# Variants of a helical minibinder against ribosomal protein uL23

The starting design is an 80-residue minibinder that lays two helices against bacterial uL23, a protein of the large ribosomal subunit. All structures and binding changes here are computed from predicted interfaces, and none is measured.

Target sequence: MKDAYQVILQPLITEKSTIFRESNKYAFVVDRKATKPQIRRAAEELFDIEGDILKIRTMRVRGKPKGKMLRYQRGRKPHWKKAIITLKEGATIQAFETI

Starting design: PPEDEGLTPDEREFRRNMRIIAAGNLERAYRYRREFRATGSPRARRKYRRHKRIFIAIVRKHLLEEEFRDAVRDLEEDDQ

A model of the two together, with the target as the first chain:
Amino acid sequence: MKDAYQVILQPLITEKSTIFRESNKYAFVVDRKATKPQIRRAAEELFDIEGDILKIRTMRVRGKPKGKMLRYQRGRKPHWKKAIITLKEGATIQAFETI
Amino acid sequence: PPEDEGLTPDEREFRRNMRIIAAGNLERAYRYRREFRATGSPRARRKYRRHKRIFIAIVRKHLLEEEFRDAVRDLEEDDQ
């Protein structure tokens, strides 16, 4: 069974992250093969929020062309998976709050 | 930091994000260790062990040992 940090790979922190946090939404890059139940358990363990997850949305995102090699033969970076985790009212993921 | 030398901007951002997650798990590990020492709670002990394991694994996998050296040493000595 994969550990939580092998399922949730990194946060997606953008200019819209403040708006997302006000709506209790947090975006992550997750393992391409991860299912919503795996993502839920991983987030609960990784961020100590058992029972706080209201909703999980996932979407597949096309990988960008590789930029380090010859353009015409590089292929593409693999598709990656994005997850948006919505927390119950009053719950937060403190790892992404700015002090 | 020297371990970031030669990294692309994307690789550098990824490591920065991993430092954030590692630091969060370190904070929780210390918080639950304190609770366990004060109460003896089996739940606090399990939480402490979980967040410690996650912290150490991220630090080692992403080569962040220099930045977190004192914390890793402290937590590993606590396992005795």

The binder's first helix runs from a salt bridge with target Lys77, past target Gln10, Pro11 and Ala95, to target Leu46, Phe47 and Asp48. Its second helix rests on target Tyr5 and Leu46 and sets basic side chains against target Asp3, Asp48 and Glu50. Each step mutates the working design, meaning the best variant so far, and is compared with it.

## Step 1. E27A

Binder Glu27, in the first helix, has no steady contact with the target. Engineered into the starting design, E27A is predicted to loosen binding greatly.

The variant cannot be placed on the target with confidence, and the contacts do not explain why. Glu27 may help organize the binder's own charged side chains, but that is a guess. Glu27 stays.

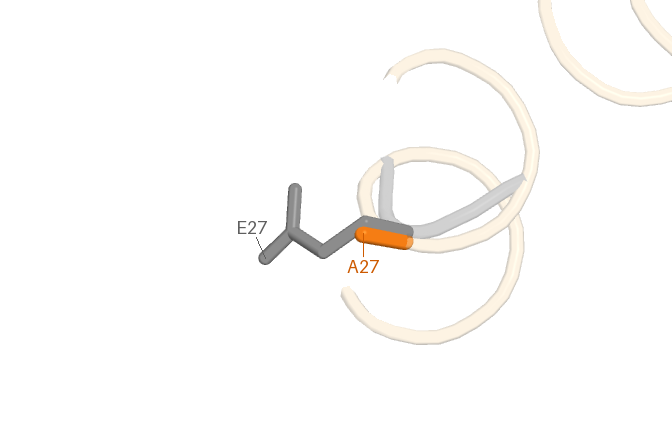
E27A laid onto the earlier design's pose, with the old side chain gray and the new one orange; target residues, blue in close-ups, are too distant to be drawn here. The close-ups each come from a single predicted structure, whose polar contacts are dashed; some don't hold up in repeat predictions, and the text doesn't count them.

## Step 2. I20V

Binder Ile20, in the first helix, leans on target Ala95, and I20V shortens it by one carbon. The predicted call is about the same binding.

Val20 still reaches target Ala95, although binder Met18 loses touch with target Gln10 and binder Ile21 with target Pro11. Either branched hydrophobic residue seems adequate here. With no clear gain, the working design keeps Ile20.

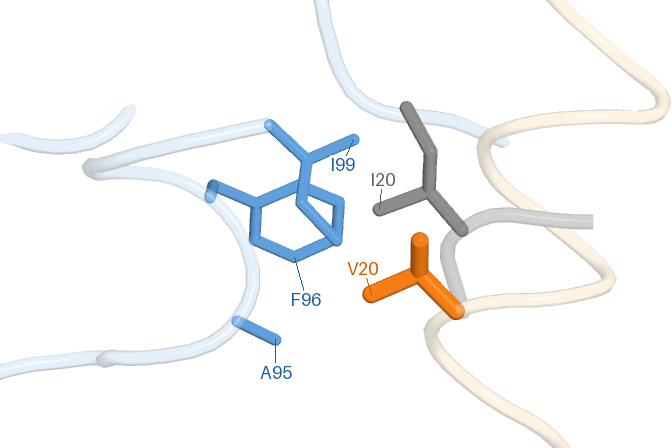
I20V with target Ala95, Phe96 and Ile99.

## Step 3. F14T/I21V

Two first-helix residues change together: binder Phe14, which lies against target Gln10, and binder Ile21, which contacts target Pro11 and Leu46. The computed consequence of F14T/I21V is strengthened binding.

Thr14 stays against target Gln10 and adds a hydrogen bond to it, while Val21 sits on target Pro11 and Phe47. Binder Asn17 gains a hydrogen bond to the backbone of target Pro11, and binder Met18 reaches target Leu9. Smaller side chains may let the helix settle closer, but neither mutation can be credited alone. Both enter the working design.

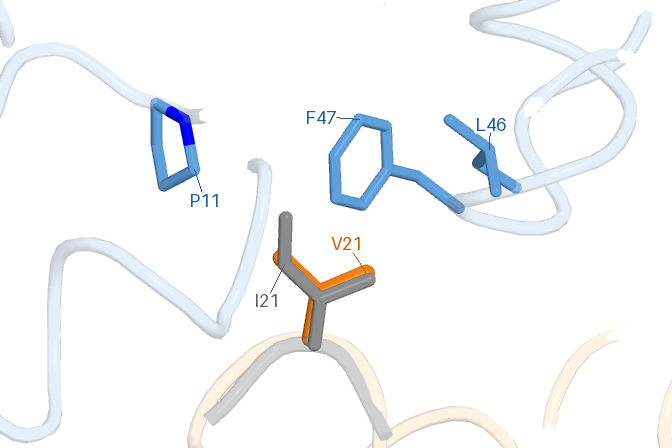
I21V with target Pro11, Leu46 and Phe47.

## Step 4. D10E

Binder Asp10, early in the first helix, forms the salt bridge with target Lys77. Built into the working design, D10E is expected to loosen binding sharply.

No reliable bound arrangement emerges. Glutamate keeps the charge and adds only a methylene, which suggests that the position of the carboxylate matters, whether for the salt bridge or for the helix itself. Asp10 is retained.

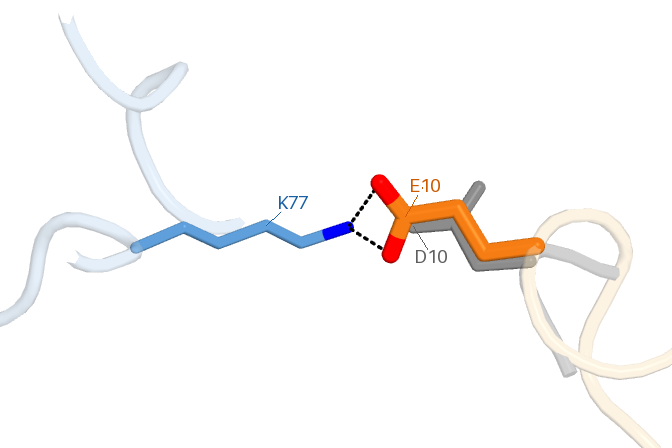
D10E with target Lys77.

## Step 5. A57S

Binder Ala57, in the second helix, rests its methyl group on target Tyr5. For A57S, the prediction is greatly reduced binding.

The modelled complex is too uncertain to read contacts from. Serine adds a hydroxyl that needs both room and a hydrogen-bond partner, and the space beside the tyrosine ring may offer neither. The mutation is dropped.

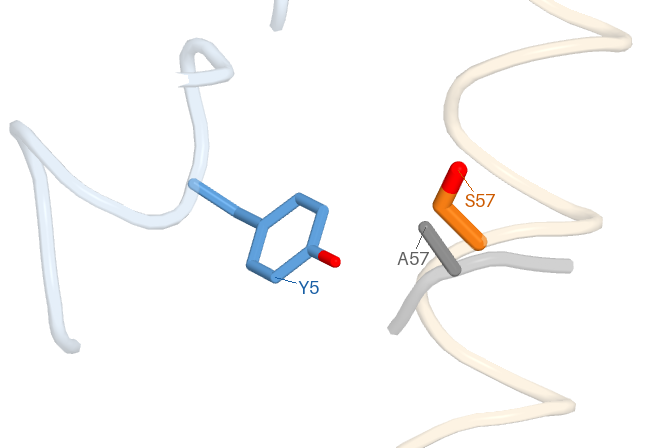
A57S with target Tyr5.

## Step 6. M18Q

Binder Met18, in the first helix, lies across Leu9 and Gln10 of a target strand. The modelled consequence of M18Q is severely weakened binding.

The variant finds no dependable position on the target. Glutamine is about as long as methionine, so polarity is the likelier cause: an amide is costlier to take out of water than a thioether. Met18 stays.

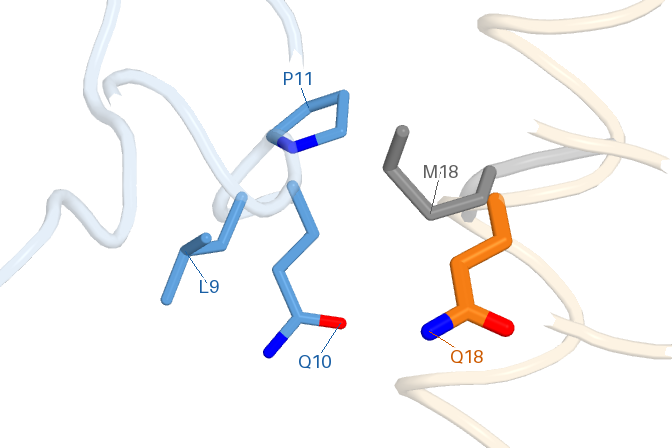
M18Q with target Leu9, Gln10 and Pro11.

## Step 7. Y32H/R53K

Binder Tyr32, in the first helix, touches and hydrogen-bonds to target Asp48, while binder Arg53, in the second, forms a salt bridge with target Asp3. Introduced together, Y32H/R53K is predicted to loosen binding by a wide margin.

How this variant would dock is unclear. Both replacements are shorter and may fail to reach their acidic partners, though the loss could come from either or both. Neither is kept.

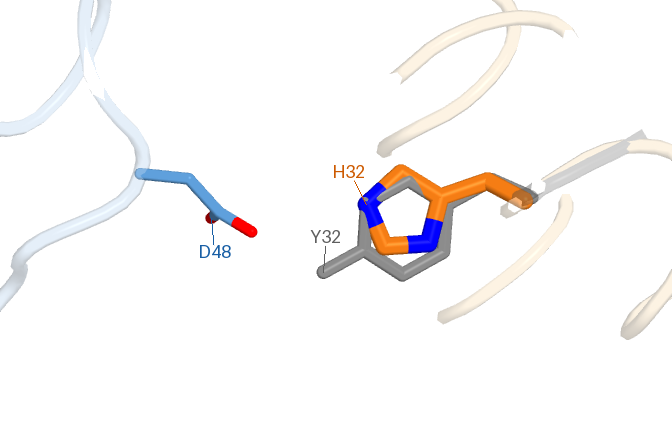
Y32H laid onto the earlier design's pose, with target Asp48.

## Step 8. V21W

Binder Val21 occupies the hydrophobic patch at target Pro11 and Phe47, and V21W puts the largest side chain there. The predicted call is reduced binding.

Trp21 spreads over target Tyr5, Gln10, Pro11, Phe28, Leu46, Phe47 and Ala95, and hydrogen-bonds to the backbone of target Ile8. However, binder Asp10 loses its salt bridge with target Lys77, and binder Thr14 comes away from target Gln10. The indole probably shifts the early part of the helix, costing more there than it gains locally. Val21 remains.

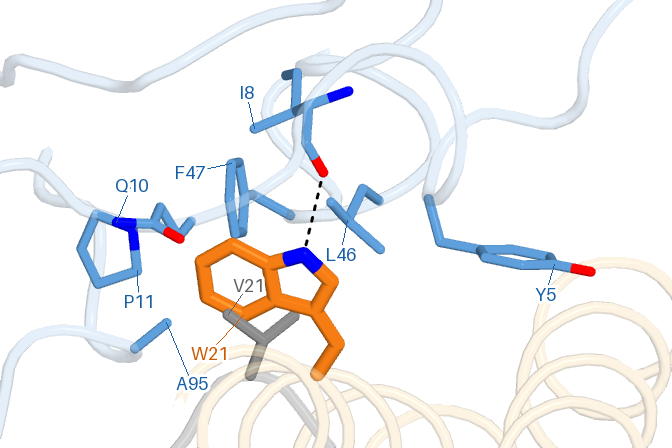
V21W with target Tyr5, Ile8, Gln10, Pro11, Leu46, Phe47 and Ala95.

## Step 9. Y32E

Binder Tyr32, the hydrogen-bond partner of target Asp48, now changes alone. The computed consequence of Y32E is much weaker binding.

There is no trustworthy complex to inspect. A plausible reading is that glutamate removes both the ring and the hydrogen-bond donor while bringing negative charge to an already acidic loop. Tyr32 stays.

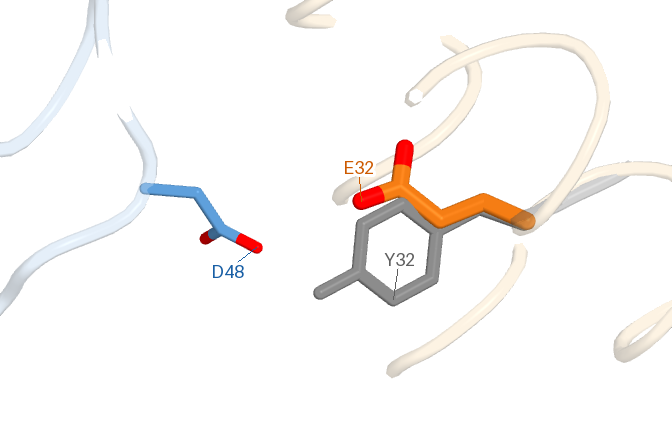
Y32E laid onto the earlier design's pose, with target Asp48.

## Step 10. N17E

Binder Asn17, in the first helix, sits against target Pro11 and hydrogen-bonds to its backbone and to target Gln10. Placed in the working design, N17E is expected to loosen binding drastically.

The binder's placement becomes uncertain. The asparagine amide can donate a hydrogen bond to a backbone carbonyl, which a charged glutamate cannot, so the longer acid is probably a poor match for this strand. Asn17 is retained.

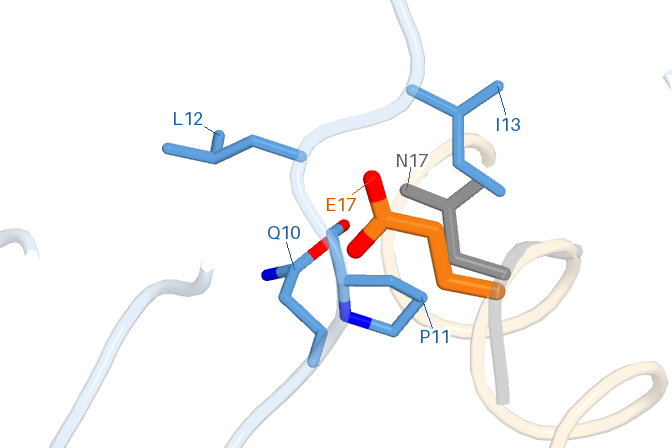
N17E laid onto the earlier design's pose, with target Gln10, Pro11, Leu12 and Ile13.

## Step 11. A57Y

Binder Ala57 still rests on target Tyr5, and A57Y gives it an aromatic ring of its own. The prediction is a large reduction in binding.

No convincing bound structure results. Aromatic rings can stack when they have room, but this result and the serine result together suggest that the site has no space for anything beyond a methyl group. The working design is unchanged.

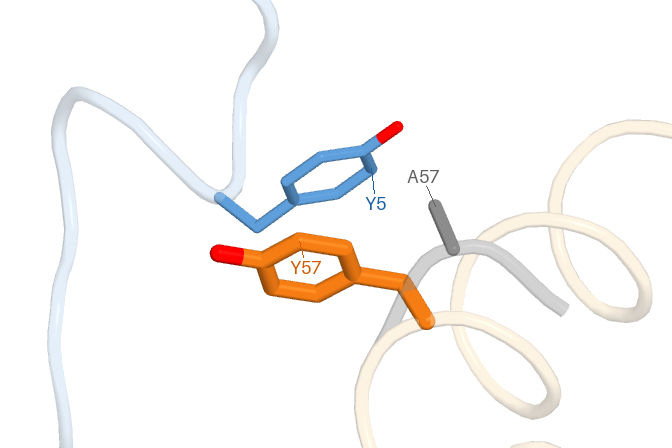
A57Y with target Tyr5.

## Step 12. A57G

A57G removes the methyl group through which binder Ala57 contacts target Tyr5. The modelled consequence is greatly strengthened binding.

Gly57 only grazes target Tyr5, but contacts appear elsewhere: binder Val21 meets target Leu46, binder His51 meets target Asp48, and binder Ile54 meets target Glu45. Glycine usually costs a helix some stability, so the inference is that even alanine props the surfaces apart and that closer seating outweighs the cost. This also fits the serine and tyrosine variants. A57G joins F14T/I21V in the working design.

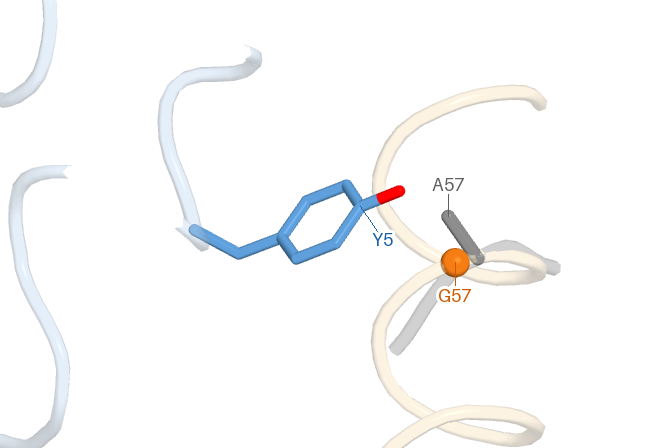
A57G with target Tyr5.

## Step 13. M18Q

With Gly57 in place, binder Met18 contacts target Gln10. Engineered into this background, M18Q is predicted to loosen binding greatly.

As in step 6, the complex cannot be modelled with confidence. The same result in both backgrounds supports a preference for a nonpolar side chain against this part of the strand. Met18 stays.

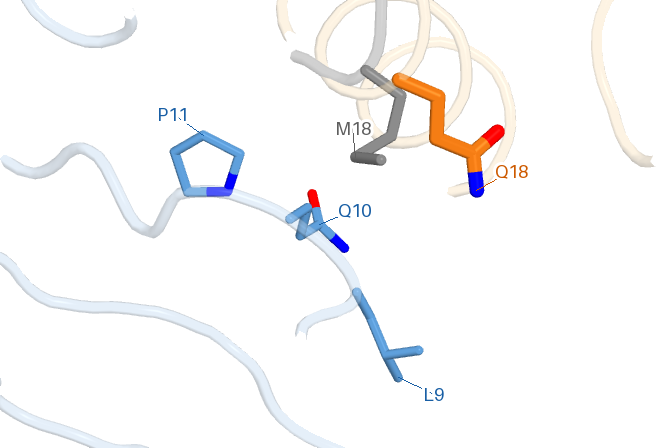
M18Q beside target Leu9, Gln10 and Pro11.

## Step 14. I54F

Binder Ile54, in the second helix, touches target Glu45 and Leu46, and I54F swaps its branched chain for a ring. The predicted call is enhanced binding.

Phe54 keeps those partners and extends to target Asp3, Ala4 and Tyr5. Binder Ile20 gains contact with target Phe96, while binder Lys61 loses a hydrogen bond to the backbone of target Tyr5. The ring appears to bridge two helical segments of the target, filling space that isoleucine leaves open. I54F is carried forward.

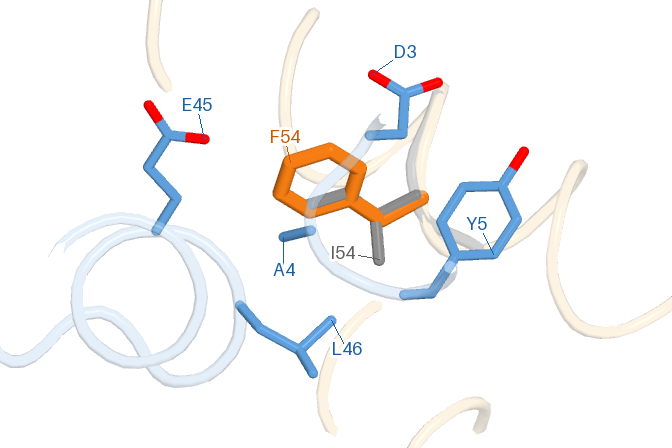
I54F with target Asp3, Ala4, Tyr5, Glu45 and Leu46.

## Step 15. F54V

Binder Phe54 now spans target Asp3, Ala4, Tyr5, Glu45 and Leu46. The computed consequence of F54V is far weaker binding.

The variant has no well-defined seat on the target. Predicted binding at this position follows size, with phenylalanine ahead of isoleucine and valine faring badly, so hydrophobicity without reach seems insufficient. Phe54 remains.

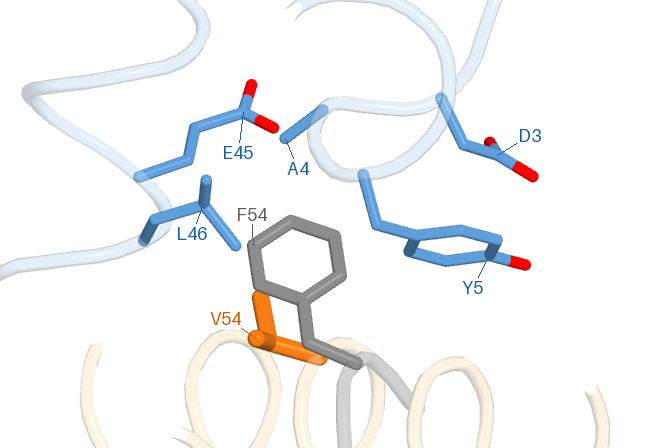
F54V with target Asp3, Ala4, Tyr5, Glu45 and Leu46.

## Step 16. R28W

Binder Arg28, in the first helix, hydrogen-bonds to the backbone of target Leu46 and lies along target Phe47 and Asp48. Built into the working design, R28W is expected to loosen binding severely.

The prediction settles on no reliable complex. A rigid, neutral indole probably cannot replace a flexible side chain that reaches the backbone and carries positive charge toward the acidic loop. Arg28 stays.

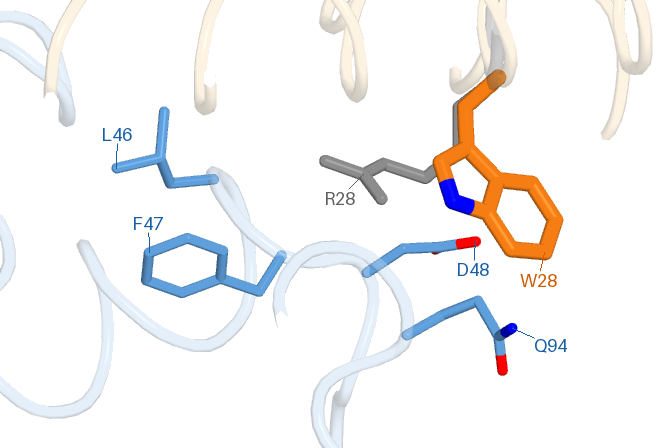
R28W laid onto the earlier design's pose, with target Leu46, Phe47, Asp48 and Gln94.

## Step 17. T14S

Binder Thr14 touches and hydrogen-bonds to target Gln10, and T14S removes its methyl group while keeping the hydroxyl. The predicted call is essentially unchanged binding.

Ser14 only brushes target Leu9 and Gln10, and the hydrogen bond is gone. That bond therefore seems to contribute little here, which cautions against crediting it for the gain in step 3. The working design keeps Thr14.

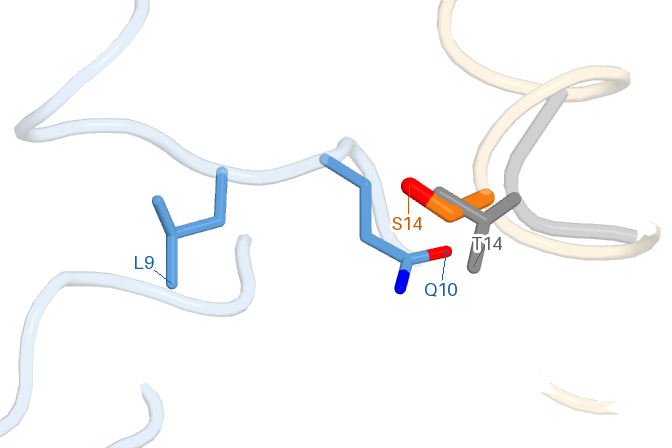
T14S with target Leu9 and Gln10.

## The final design

The best variant overall carries F14T/I21V/I54F/A57G. It is predicted to bind far better than the starting design, and its interface is modelled with confidence.

Final sequence: PPEDEGLTPDERETRRNMRIVAAGNLERAYRYRREFRATGSPRARRKYRRHKRFFIGIVRKHLLEEEFRDAVRDLEEDDQ

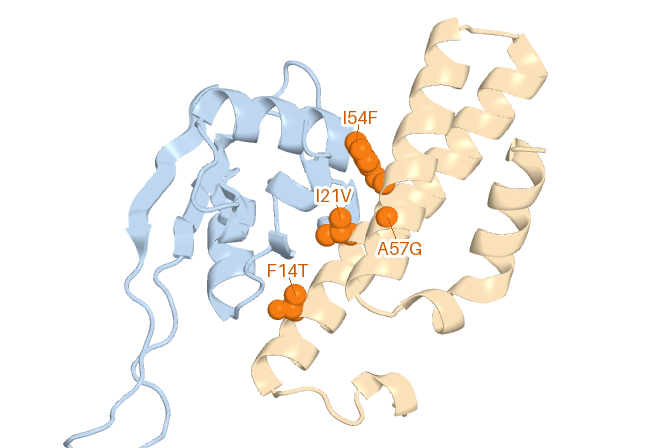
The whole final complex, with the target pale blue, the binder pale orange and the side chains that differ from the start as orange spheres.

## What this target wants from a binder

At the hydrophobic center, the predictions favor side chains sized to the available space. Binder position 54 does best with phenylalanine, reaching from target Tyr5 to Leu46, while position 57 does best with glycine against target Tyr5. Binder position 21 suits a compact hydrophobic residue on target Pro11, Leu46 and Phe47, and position 20 accepts isoleucine or valine against target Ala95.

Along the target strand from Leu9 to Pro11, they favor the amide of binder Asn17 and the nonpolar chain of binder Met18, with either threonine or serine at position 14. Around this center they favor complementary polar groups: binder Asp10 for target Lys77, and binder Arg28 and Tyr32 for the target's Leu46 backbone and Asp48. Binder Lys47, Arg50 and Arg53 also pair with target acids, though none is tested alone.

The predictions argue against bulk at binder positions 21 and 57, a short side chain at 54, glutamine at 18, tryptophan at 28, and glutamate at 10, 17 or 32. They also favor keeping binder Glu27, even though it has no steady partner on the target.